Reading a Binder Interface on a Sigma-Factor-Like Protein, One Candidate at a Time

An arginine on a target can be held in two ways: by its positive charge, or by the long greasy stem that carries it. The arginine that best shows this here belongs to an RNA polymerase sigma-70 ECF-like protein from Rhodopirellula; sigma factors help RNA polymerase find its promoters. Every structure and outcome below is computed, a model's estimate of binding and not a measurement.

The target sequence is: MAFSNYTKTSPFSFIRKDTITTNESSPAQVEDQREKMYLSLFDASHRVIRLYLRSLLPTQNDVEDVFQETSLVMWREFDRFEMGTNFGAWACSIAYNQVRAWRTRQQRERLRFSDDMTQMLSDEYIDHADHYDDRIRALDQCIEHLPAHQRLLIDKRCRQEMPFEAIAAEVQRPEASIRTVVSRIRKSLRECVNRKMNQNS

The starting binder, an 80-residue minibinder, is: DDDDEEIFELKLYTVDAVMKSNLSESKKEELFEEIEELKQQYMRSFGSDDDEDSEEKRKEIRKKIKKELKKILKEVEKSN

In silico complex, binder last:
């Protein structure tokens, strides 16, 4: 259940420790005190939330994306938080839901990634020959069967056009190793497509 | 693939169980860092060649991860 909707601004700016004060006991002053309380609790627990996410998610970009989504929900739902209970546990229950949403999105994006990757690789594997639609379907199936982290590596390199250095930093591997893995994934996809086309012909 | 999905679900269940446990906050952080280290070991294995030895090594790492996660779950269950 969503908490109060009376505050619609993103909580991300207060991670930079912005402070809001008022001089009177008014609705604005009550809201200011609630914002200060939230910032204090958030500051005390964001490390645990990040550790929670780092243990689950494959890349630092995924961690930051889900952390930002989690933080937004936490801020919107804060008026439902029961004071005196464990804020970190409450926050991680929200993070759990965001990880689930991220996983569902990854499964959907596997289909979109397959379409995008198919188009990007089609000239390499399919030279405008007959059976174009069959080859696209084969590549789509081959991409779908890649492990999620391999799909993410190919997506970052091929669709997002990230430099290998940046990808390597995210996964804490040498750049040369990432180059080798990406090259082998591309070769594996080519072999997979060729096998499926031979089975269907 | 099926192993990778099974491992993700086990990690998620394990991490959530740790967070909801009666363990101290410092112990929870220790366990999260342990799980992250297992994840990093797994990720580092993908920079290797895809020959038979590298694939077998990845299977051993996946088996180790499942075993370690189940040990953590057992520890959490005792704390509840």

That arginine is the target's Arg103. The binder's Glu5 pairs with its charge while the binder's Phe8 packs against it. Nearby, the target offers more arginines (Arg47, Arg54, Arg100) and a greasy surface including Leu51, Tyr52, Leu56, Tyr96 and Val99. The binder meets them with its first two helices. Each candidate below is compared with the incumbent, the best design so far.

1. What happens if p.Asp16Ser on helix 1 is combined with p.Asp50Pro in a loop? Asp16 packs against the target's Tyr96, while Asp50 has no steady contact. Predicted binding is improved, and this candidate becomes the incumbent. Ser16 now hydrogen-bonds to the target's Tyr52, and in a shifted pose the binder's Lys20 reaches Cys92. A small polar group may suit this spot beside tyrosines, though the two replacements are not separated.

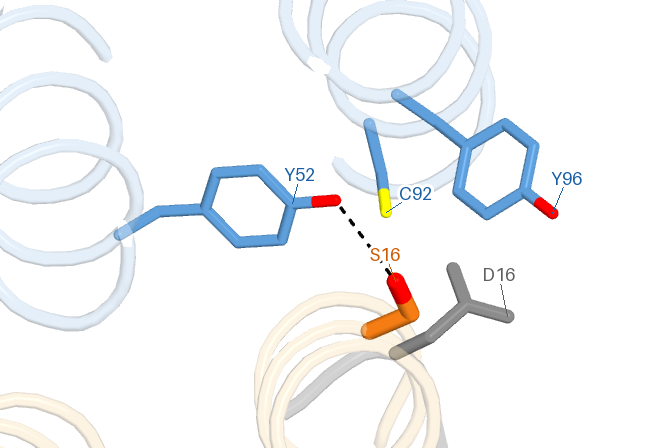
Close-up of p.Asp16Ser with the target's Tyr52, Cys92 and Tyr96; the old side chain is gray, the new one orange and the target's residues blue. In every panel, a dashed line is a polar contact in that particular model; the description keeps to bonds found in a majority of the models.

2. Can helix 2 give up acidic side chains, with p.Glu29Gln and p.Glu36Arg together? Glu29 forms a salt bridge with the target's Arg47 and packs on Leu51; Glu36 forms one with Arg54. The pair is computed to be strongly unfavorable, and the incumbent stays. The model no longer settles on a confident placement, so there are no new contacts to read. Arg36 would bring positive charge toward a positive residue, a likely part of the problem.

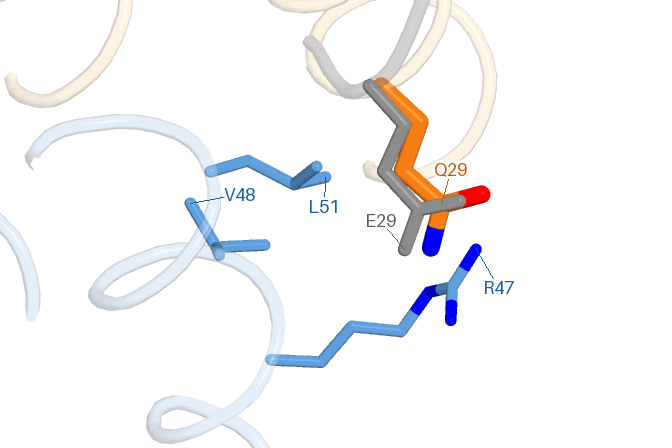
Close-up of p.Glu29Gln, laid onto the earlier design's pose, with the target's Arg47, Val48 and Leu51.

3. What if helix 2 takes p.Glu25Ile, p.Phe32Asp and p.Phe46Arg at once? Glu25 lies lightly against the target's Ala44 and Val48, Phe32 packs on Val48, Leu51 and Tyr52, and Phe46 has no steady contact. Predicted affinity is far lower, and the incumbent is kept. The modelled complex loses its definition. Putting a charge where Phe32 meets greasy residues is a plausible cause, but the other two replacements may share the blame.

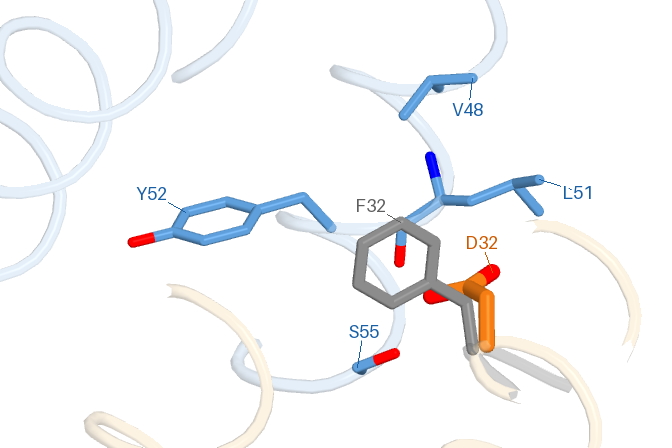
Close-up of p.Phe32Asp, laid onto the earlier design's pose, with the target's Val48, Leu51, Tyr52 and Ser55.

4. Would larger aromatic groups serve better, through p.Glu5Trp, p.Lys39Phe and p.Ser48His? On helix 1, Glu5 pairs with the target's Arg103; on helix 2, Lys39 hydrogen-bonds to the backbone of Arg54 and Leu57; Ser48, in a loop, makes no steady contact. The trio is expected to hurt badly, so the incumbent remains. No reliable arrangement emerges. Tryptophan cannot replace the negative charge facing Arg103, which probably matters, though the trio is untested in parts.

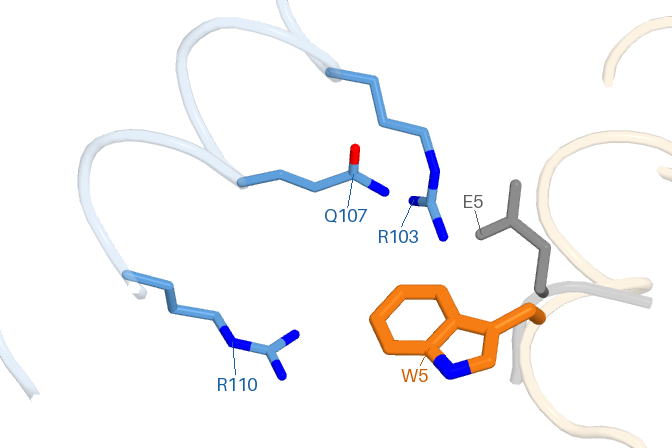
Close-up of p.Glu5Trp, laid onto the earlier design's pose, with the target's Arg103, Gln107 and Arg110.

5. How does helix 1 respond to p.Glu5Arg plus p.Val15Ile? Glu5 holds its salt bridge with the target's Arg103, and Val15 packs on Tyr52 and Leu56. This candidate is predicted to bind much more weakly, and it is set aside. Again the model finds no dependable pose. Arg5 would set like charges facing each other, a probable cost; whether the slightly bulkier Ile15 adds to it cannot be told.

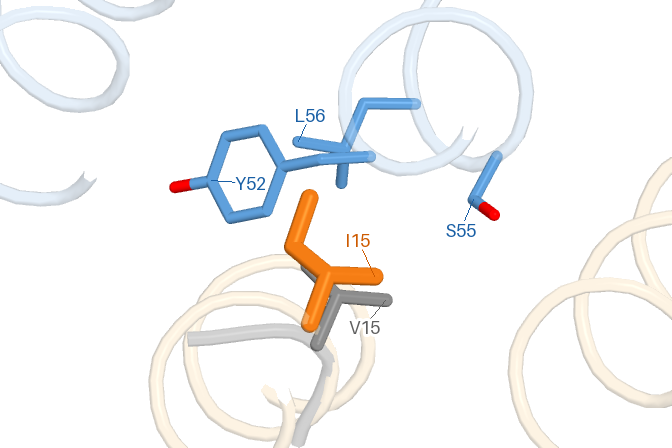
Close-up of p.Val15Ile, laid onto the earlier design's pose, with the target's Tyr52, Ser55 and Leu56.

6. Do p.Asp4Glu on helix 1 and p.Lys39Ser on helix 2 change anything? Asp4 only brushes the target's Arg103, while Lys39 hydrogen-bonds to the backbone of Arg54 and Leu57. Together they are computed to be favorable, and this candidate takes over as the incumbent. The new contacts look modest: Glu4 lightly meets Arg103 and Ala148, and Ser39 grazes Ser55. They do not clearly explain the gain.

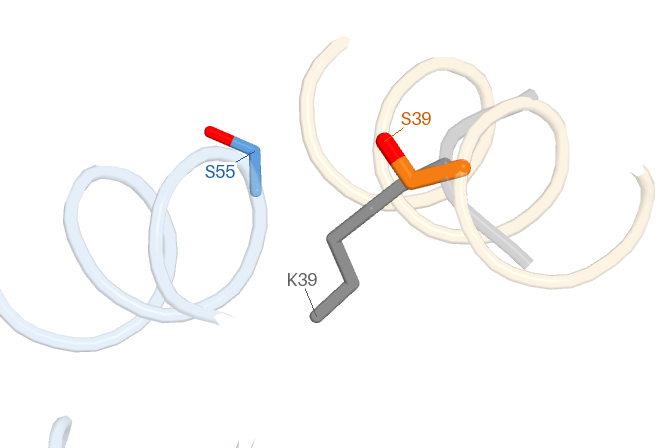
Close-up of p.Lys39Ser, the old binder laid onto the new pose, with the target's Ser55.

7. What follows from p.Lys20Arg on helix 1 with p.Glu29Gln and p.Phe32Leu on helix 2? Lys20 packs on the target's Ala89 and Cys92, Glu29 pairs with Arg47 and packs on Leu51, and Phe32 covers Val48, Leu51 and Tyr52. Predicted binding is sharply reduced, leaving the incumbent in place. The pose is no longer trustworthy. Gln29 lacks the charge to pair with Arg47, one possible reason among three replacements.

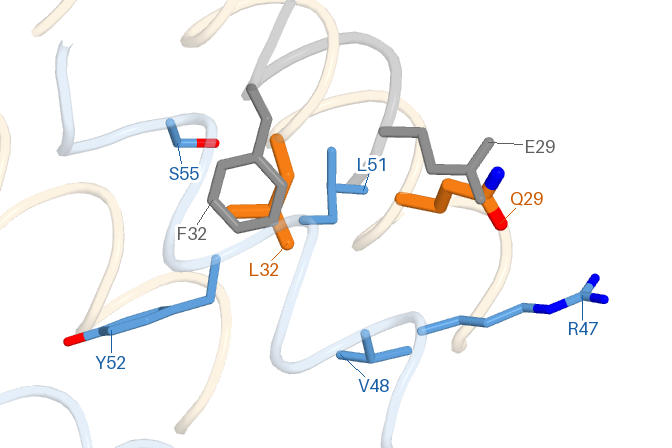
Close-up of p.Phe32Leu and p.Glu29Gln with the target's Arg47, Val48, Leu51, Tyr52 and Ser55.

8. Can a tyrosine lower on helix 2 accompany a smaller residue above it, as p.Phe32Leu and p.Met43Tyr? Phe32 packs on the target's Val48, Leu51 and Tyr52, whereas Met43 hardly meets His149. Predicted binding is essentially unchanged, and the incumbent stays. Leu32 keeps only Leu51, while Tyr43 packs on Leu57 and Pro58. The smaller side chain's lost contact may be balanced by the tyrosine's new one.

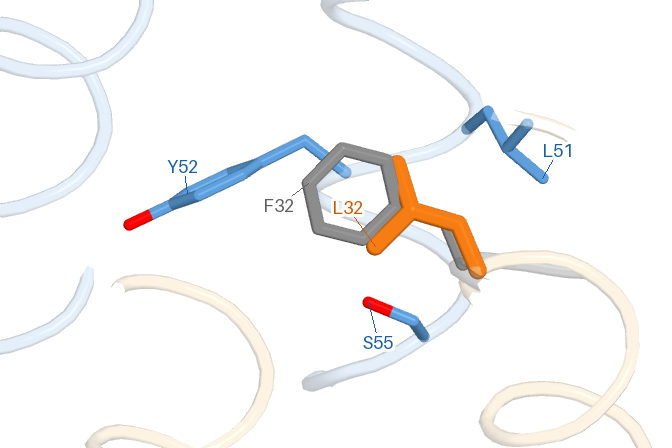
Close-up of p.Phe32Leu, the old binder laid onto the new pose, with the target's Leu51, Tyr52 and Ser55.

9. What do p.Leu12Glu on helix 1 and p.Glu36Asn on helix 2 do together? Leu12 sits among the target's Leu56, Tyr96 and Arg100; Glu36 pairs with Arg54. The candidate is predicted to bind more weakly and is not carried forward. Glu12 gains a salt bridge with Arg103, and Asn36 hydrogen-bonds to the backbone of Leu51 and Ser55, but the pose shifts and the salt bridges of Glu5 and Glu9 disappear. The new polar contacts apparently do not repay those losses.

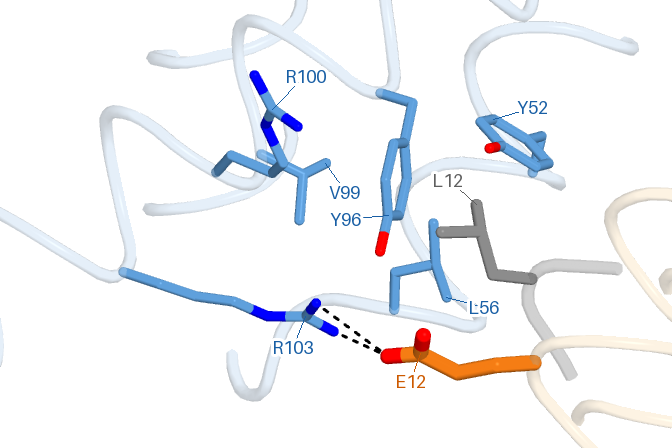
Close-up of p.Leu12Glu with the target's Tyr52, Leu56, Tyr96, Val99, Arg100 and Arg103.

10. Is there anything to find at the margins, with p.Asp2Pro near the start of helix 1 and p.Glu25Gln on helix 2? Asp2 has no steady contact, and Glu25 just reaches the target's Val48. Predicted affinity is higher, and this candidate becomes the incumbent. Gln25 hydrogen-bonds to the backbone of Ala44, and the binder's Glu33 now pairs with Arg47. These added polar contacts may help; Pro2 still touches nothing steadily.

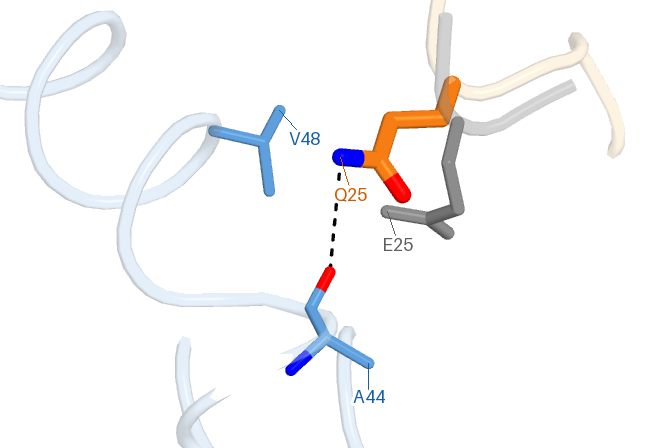
Close-up of p.Glu25Gln with the target's Ala44 and Val48.

11. What if helix 1 is trimmed by p.Val15Ala and p.Lys20Val while helix 2 receives p.Met43Tyr? Val15 packs on the target's Tyr52 and Leu56, Lys20 on Ala89 and Cys92, and Met43 barely meets His149. The set is expected to help, and it is the new incumbent. Ala15 keeps both neighbors and Val20 keeps Ala89. Tyr43 packs on Leu56, Leu57, Pro58 and Trp102 and hydrogen-bonds to the backbone of Leu56. Tyrosine's mix of ring and polar group plausibly suits that patch, but credit stays shared.

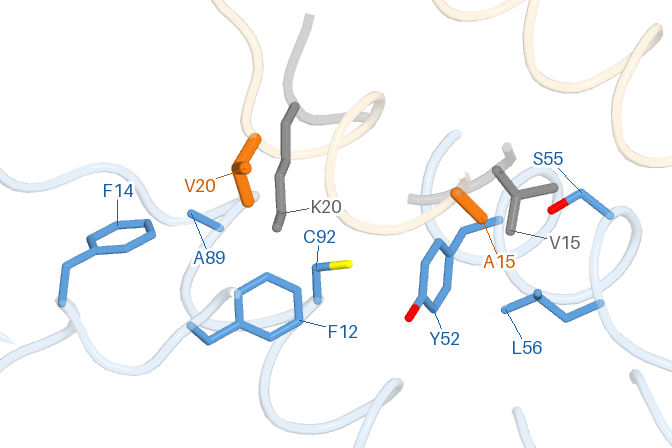
Close-up of p.Val15Ala and p.Lys20Val with the target's Phe12, Phe14, Tyr52, Ser55, Leu56, Ala89 and Cys92.

12. Does helix 2 tolerate p.Phe32Leu beside p.Glu34Arg? Phe32 packs on the target's Leu51, Tyr52 and Ser55; Glu34 has no steady contact. The prediction is about level with the incumbent, which is retained. Leu32 still covers Leu51 and Tyr52, and Arg34 stays out of contact. Leucine is smaller but still greasy, which may be why so little changes.

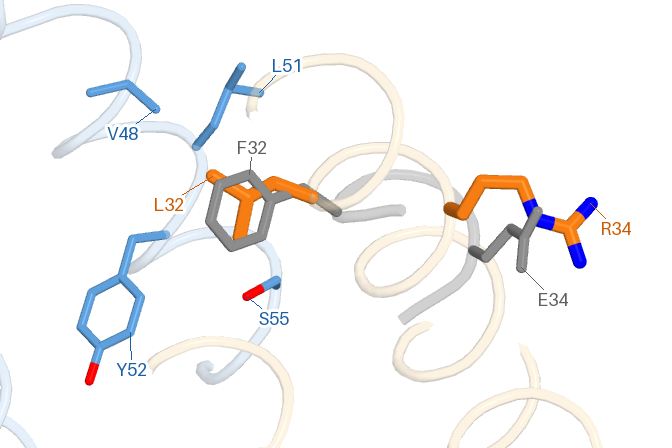
Close-up of p.Phe32Leu and p.Glu34Arg with the target's Val48, Leu51, Tyr52 and Ser55.

13. And if p.Phe32Leu comes with p.Tyr13Phe on helix 1? Phe32 has the same three target neighbors as before, and Tyr13 makes no steady contact. Predicted affinity barely moves, so the incumbent holds. Leu32 again keeps Leu51 and Tyr52, although a shifted pose drops hydrogen bonds from the binder's Lys11 and Gln40. The contacts alone do not explain why those losses appear to cost nothing.

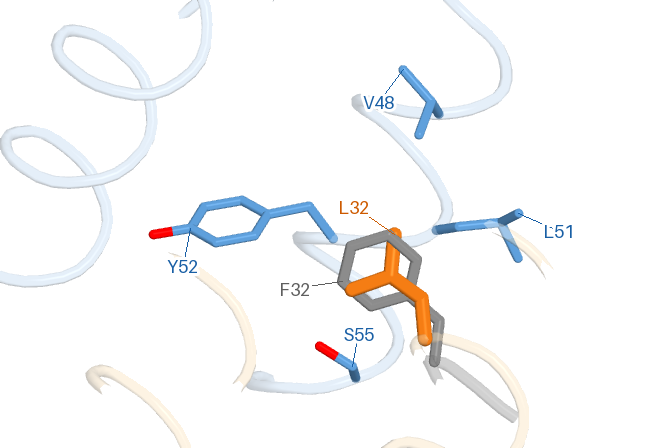
Close-up of p.Phe32Leu with the target's Val48, Leu51, Tyr52 and Ser55.

14. What does reversing a charge do, with p.Glu36Lys on helix 2 and p.Leu10Val on helix 1? Glu36 pairs with the target's Arg54 and packs on Ser55, while Leu10 has no steady contact. Predicted binding is reduced, and the incumbent stays. Lys36 now sits close to Arg54, positive near positive, a likely penalty. Gln40 also loses its hydrogen bond to the backbone of Pro58, and any part played by Val10 is unknown.

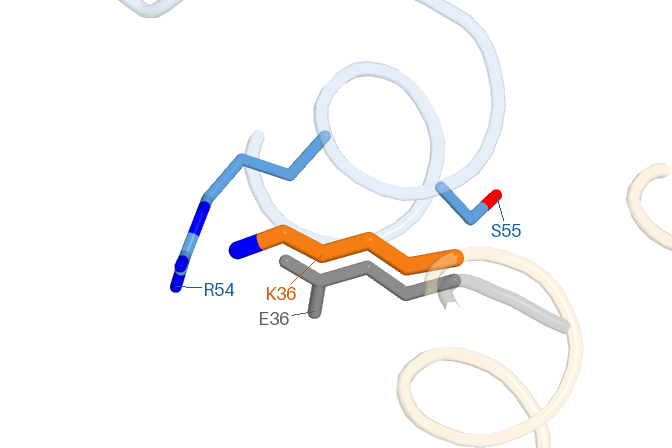
Close-up of p.Glu36Lys, the old binder laid onto the new pose, with the target's Arg54 and Ser55.

15. Can helix 1 profit from more aromatic surface, using p.Phe8Trp and p.Leu12Phe? Phe8 packs on the target's Arg103, and Leu12 on Leu56, Tyr96, Val99 and Arg100. The pair is computed to be unfavorable and goes no further. Trp8 spreads over Leu56, Val99, Trp102 and Arg103, and Phe12 adds Arg103, yet the shifted pose loses Glu9's salt bridge with Arg100. Added bulk may have disturbed that pairing.

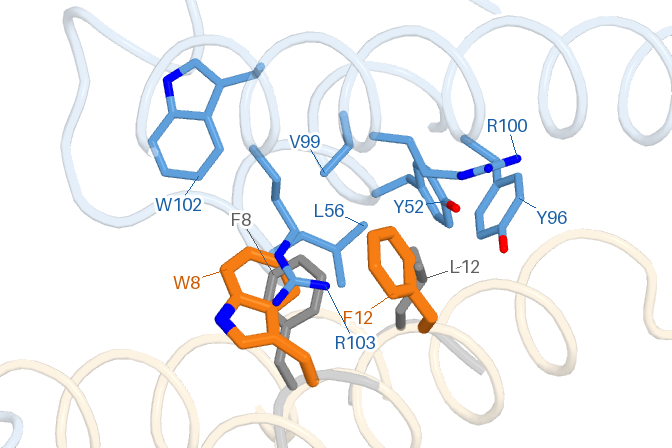
Close-up of p.Leu12Phe and p.Phe8Trp, the old binder laid onto the new pose, with the target's Tyr52, Leu56, Tyr96, Val99, Arg100, Trp102 and Arg103.

16. Would a charge at the same site do better, as p.Phe8Glu with p.Leu12Met? Phe8 rests on the target's Arg103, and Leu12 on Leu56, Tyr96, Val99 and Arg100. This candidate, too, is predicted to bind more weakly than the incumbent, which is kept. Glu8 still packs on Arg103 and Glu9 now pairs with it, but Glu5's salt bridge is gone and Met12 no longer meets Arg100. The acids may be competing for one arginine.

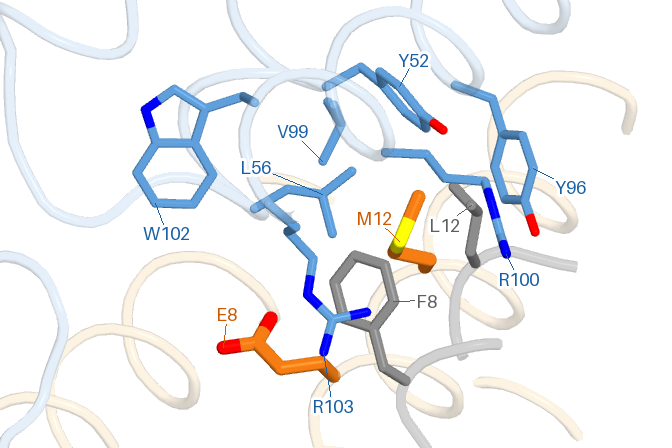
Close-up of p.Leu12Met and p.Phe8Glu with the target's Tyr52, Leu56, Tyr96, Val99, Arg100, Trp102 and Arg103.

17. Finally, can position 36 do without charge, as p.Glu36Thr, alongside p.Lys70Arg on helix 3? Glu36 pairs with the target's Arg54 and packs on Ser55; Lys70 makes no steady contact. Predicted binding is unchanged, and the incumbent is not displaced. Thr36 only skims Arg54 and Ser55, while Arg70 remains out of contact. Neutral threonine loses the salt bridge but adds no repulsion, which may be why it is tolerated.

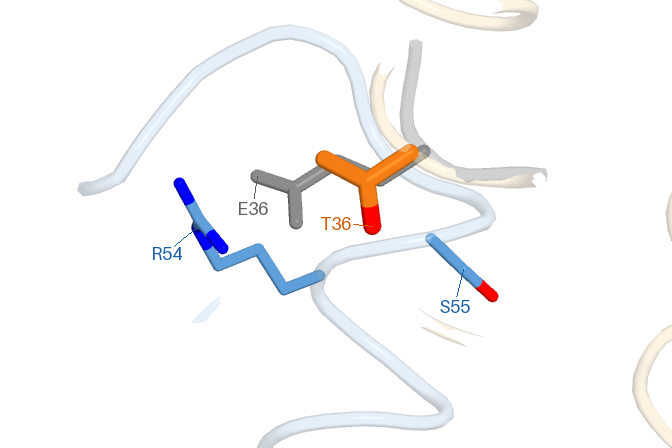
Close-up of p.Glu36Thr with the target's Arg54 and Ser55.

The overall best is therefore the candidate from paragraph 11, predicted to bind far more tightly than the starting design: DPDEEEIFELKLYTASAVMVSNLSQSKKEELFEEIEELSQQYYRSFGSDPDEDSEEKRKEIRKKIKKELKKILKEVEKSN

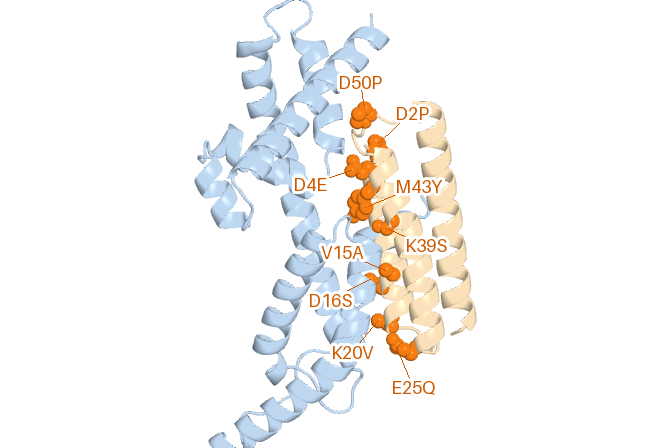
The whole final complex, with the target pale blue, the binder pale orange and the side chains that differ from the start shown as orange spheres.

What does this target want from a binder? The predictions favor acids on helix 1 facing the target's arginines: Glu4 and Glu5 toward Arg103, Glu9 toward Arg100. Both replacements of Glu5 came in candidates that fared far worse, though always with company. Beside these acids, Phe8 and Leu12 are best left as they are; larger, charged or otherwise altered side chains there accompanied weaker predictions. Further along, small residues fit well in the final model: Ala15 against Tyr52 and Leu56, Ser16 bonded to Tyr52, Val20 on Ala89.

On helix 2, position 32 needs a greasy side chain. Leucine roughly matches phenylalanine in three pairings, while aspartate appeared in a failed trio. Glu29 is worth keeping, since both candidates with glutamine there did much worse. At position 36, avoid positive charge near Arg54; glutamate or threonine seems acceptable. Tyr43 looks promising over Leu56, Leu57, Pro58 and Trp102, with one level result and one improved. Since the replacements were always tested in groups, these remain leanings of the model, to be checked one at a time and then at the bench.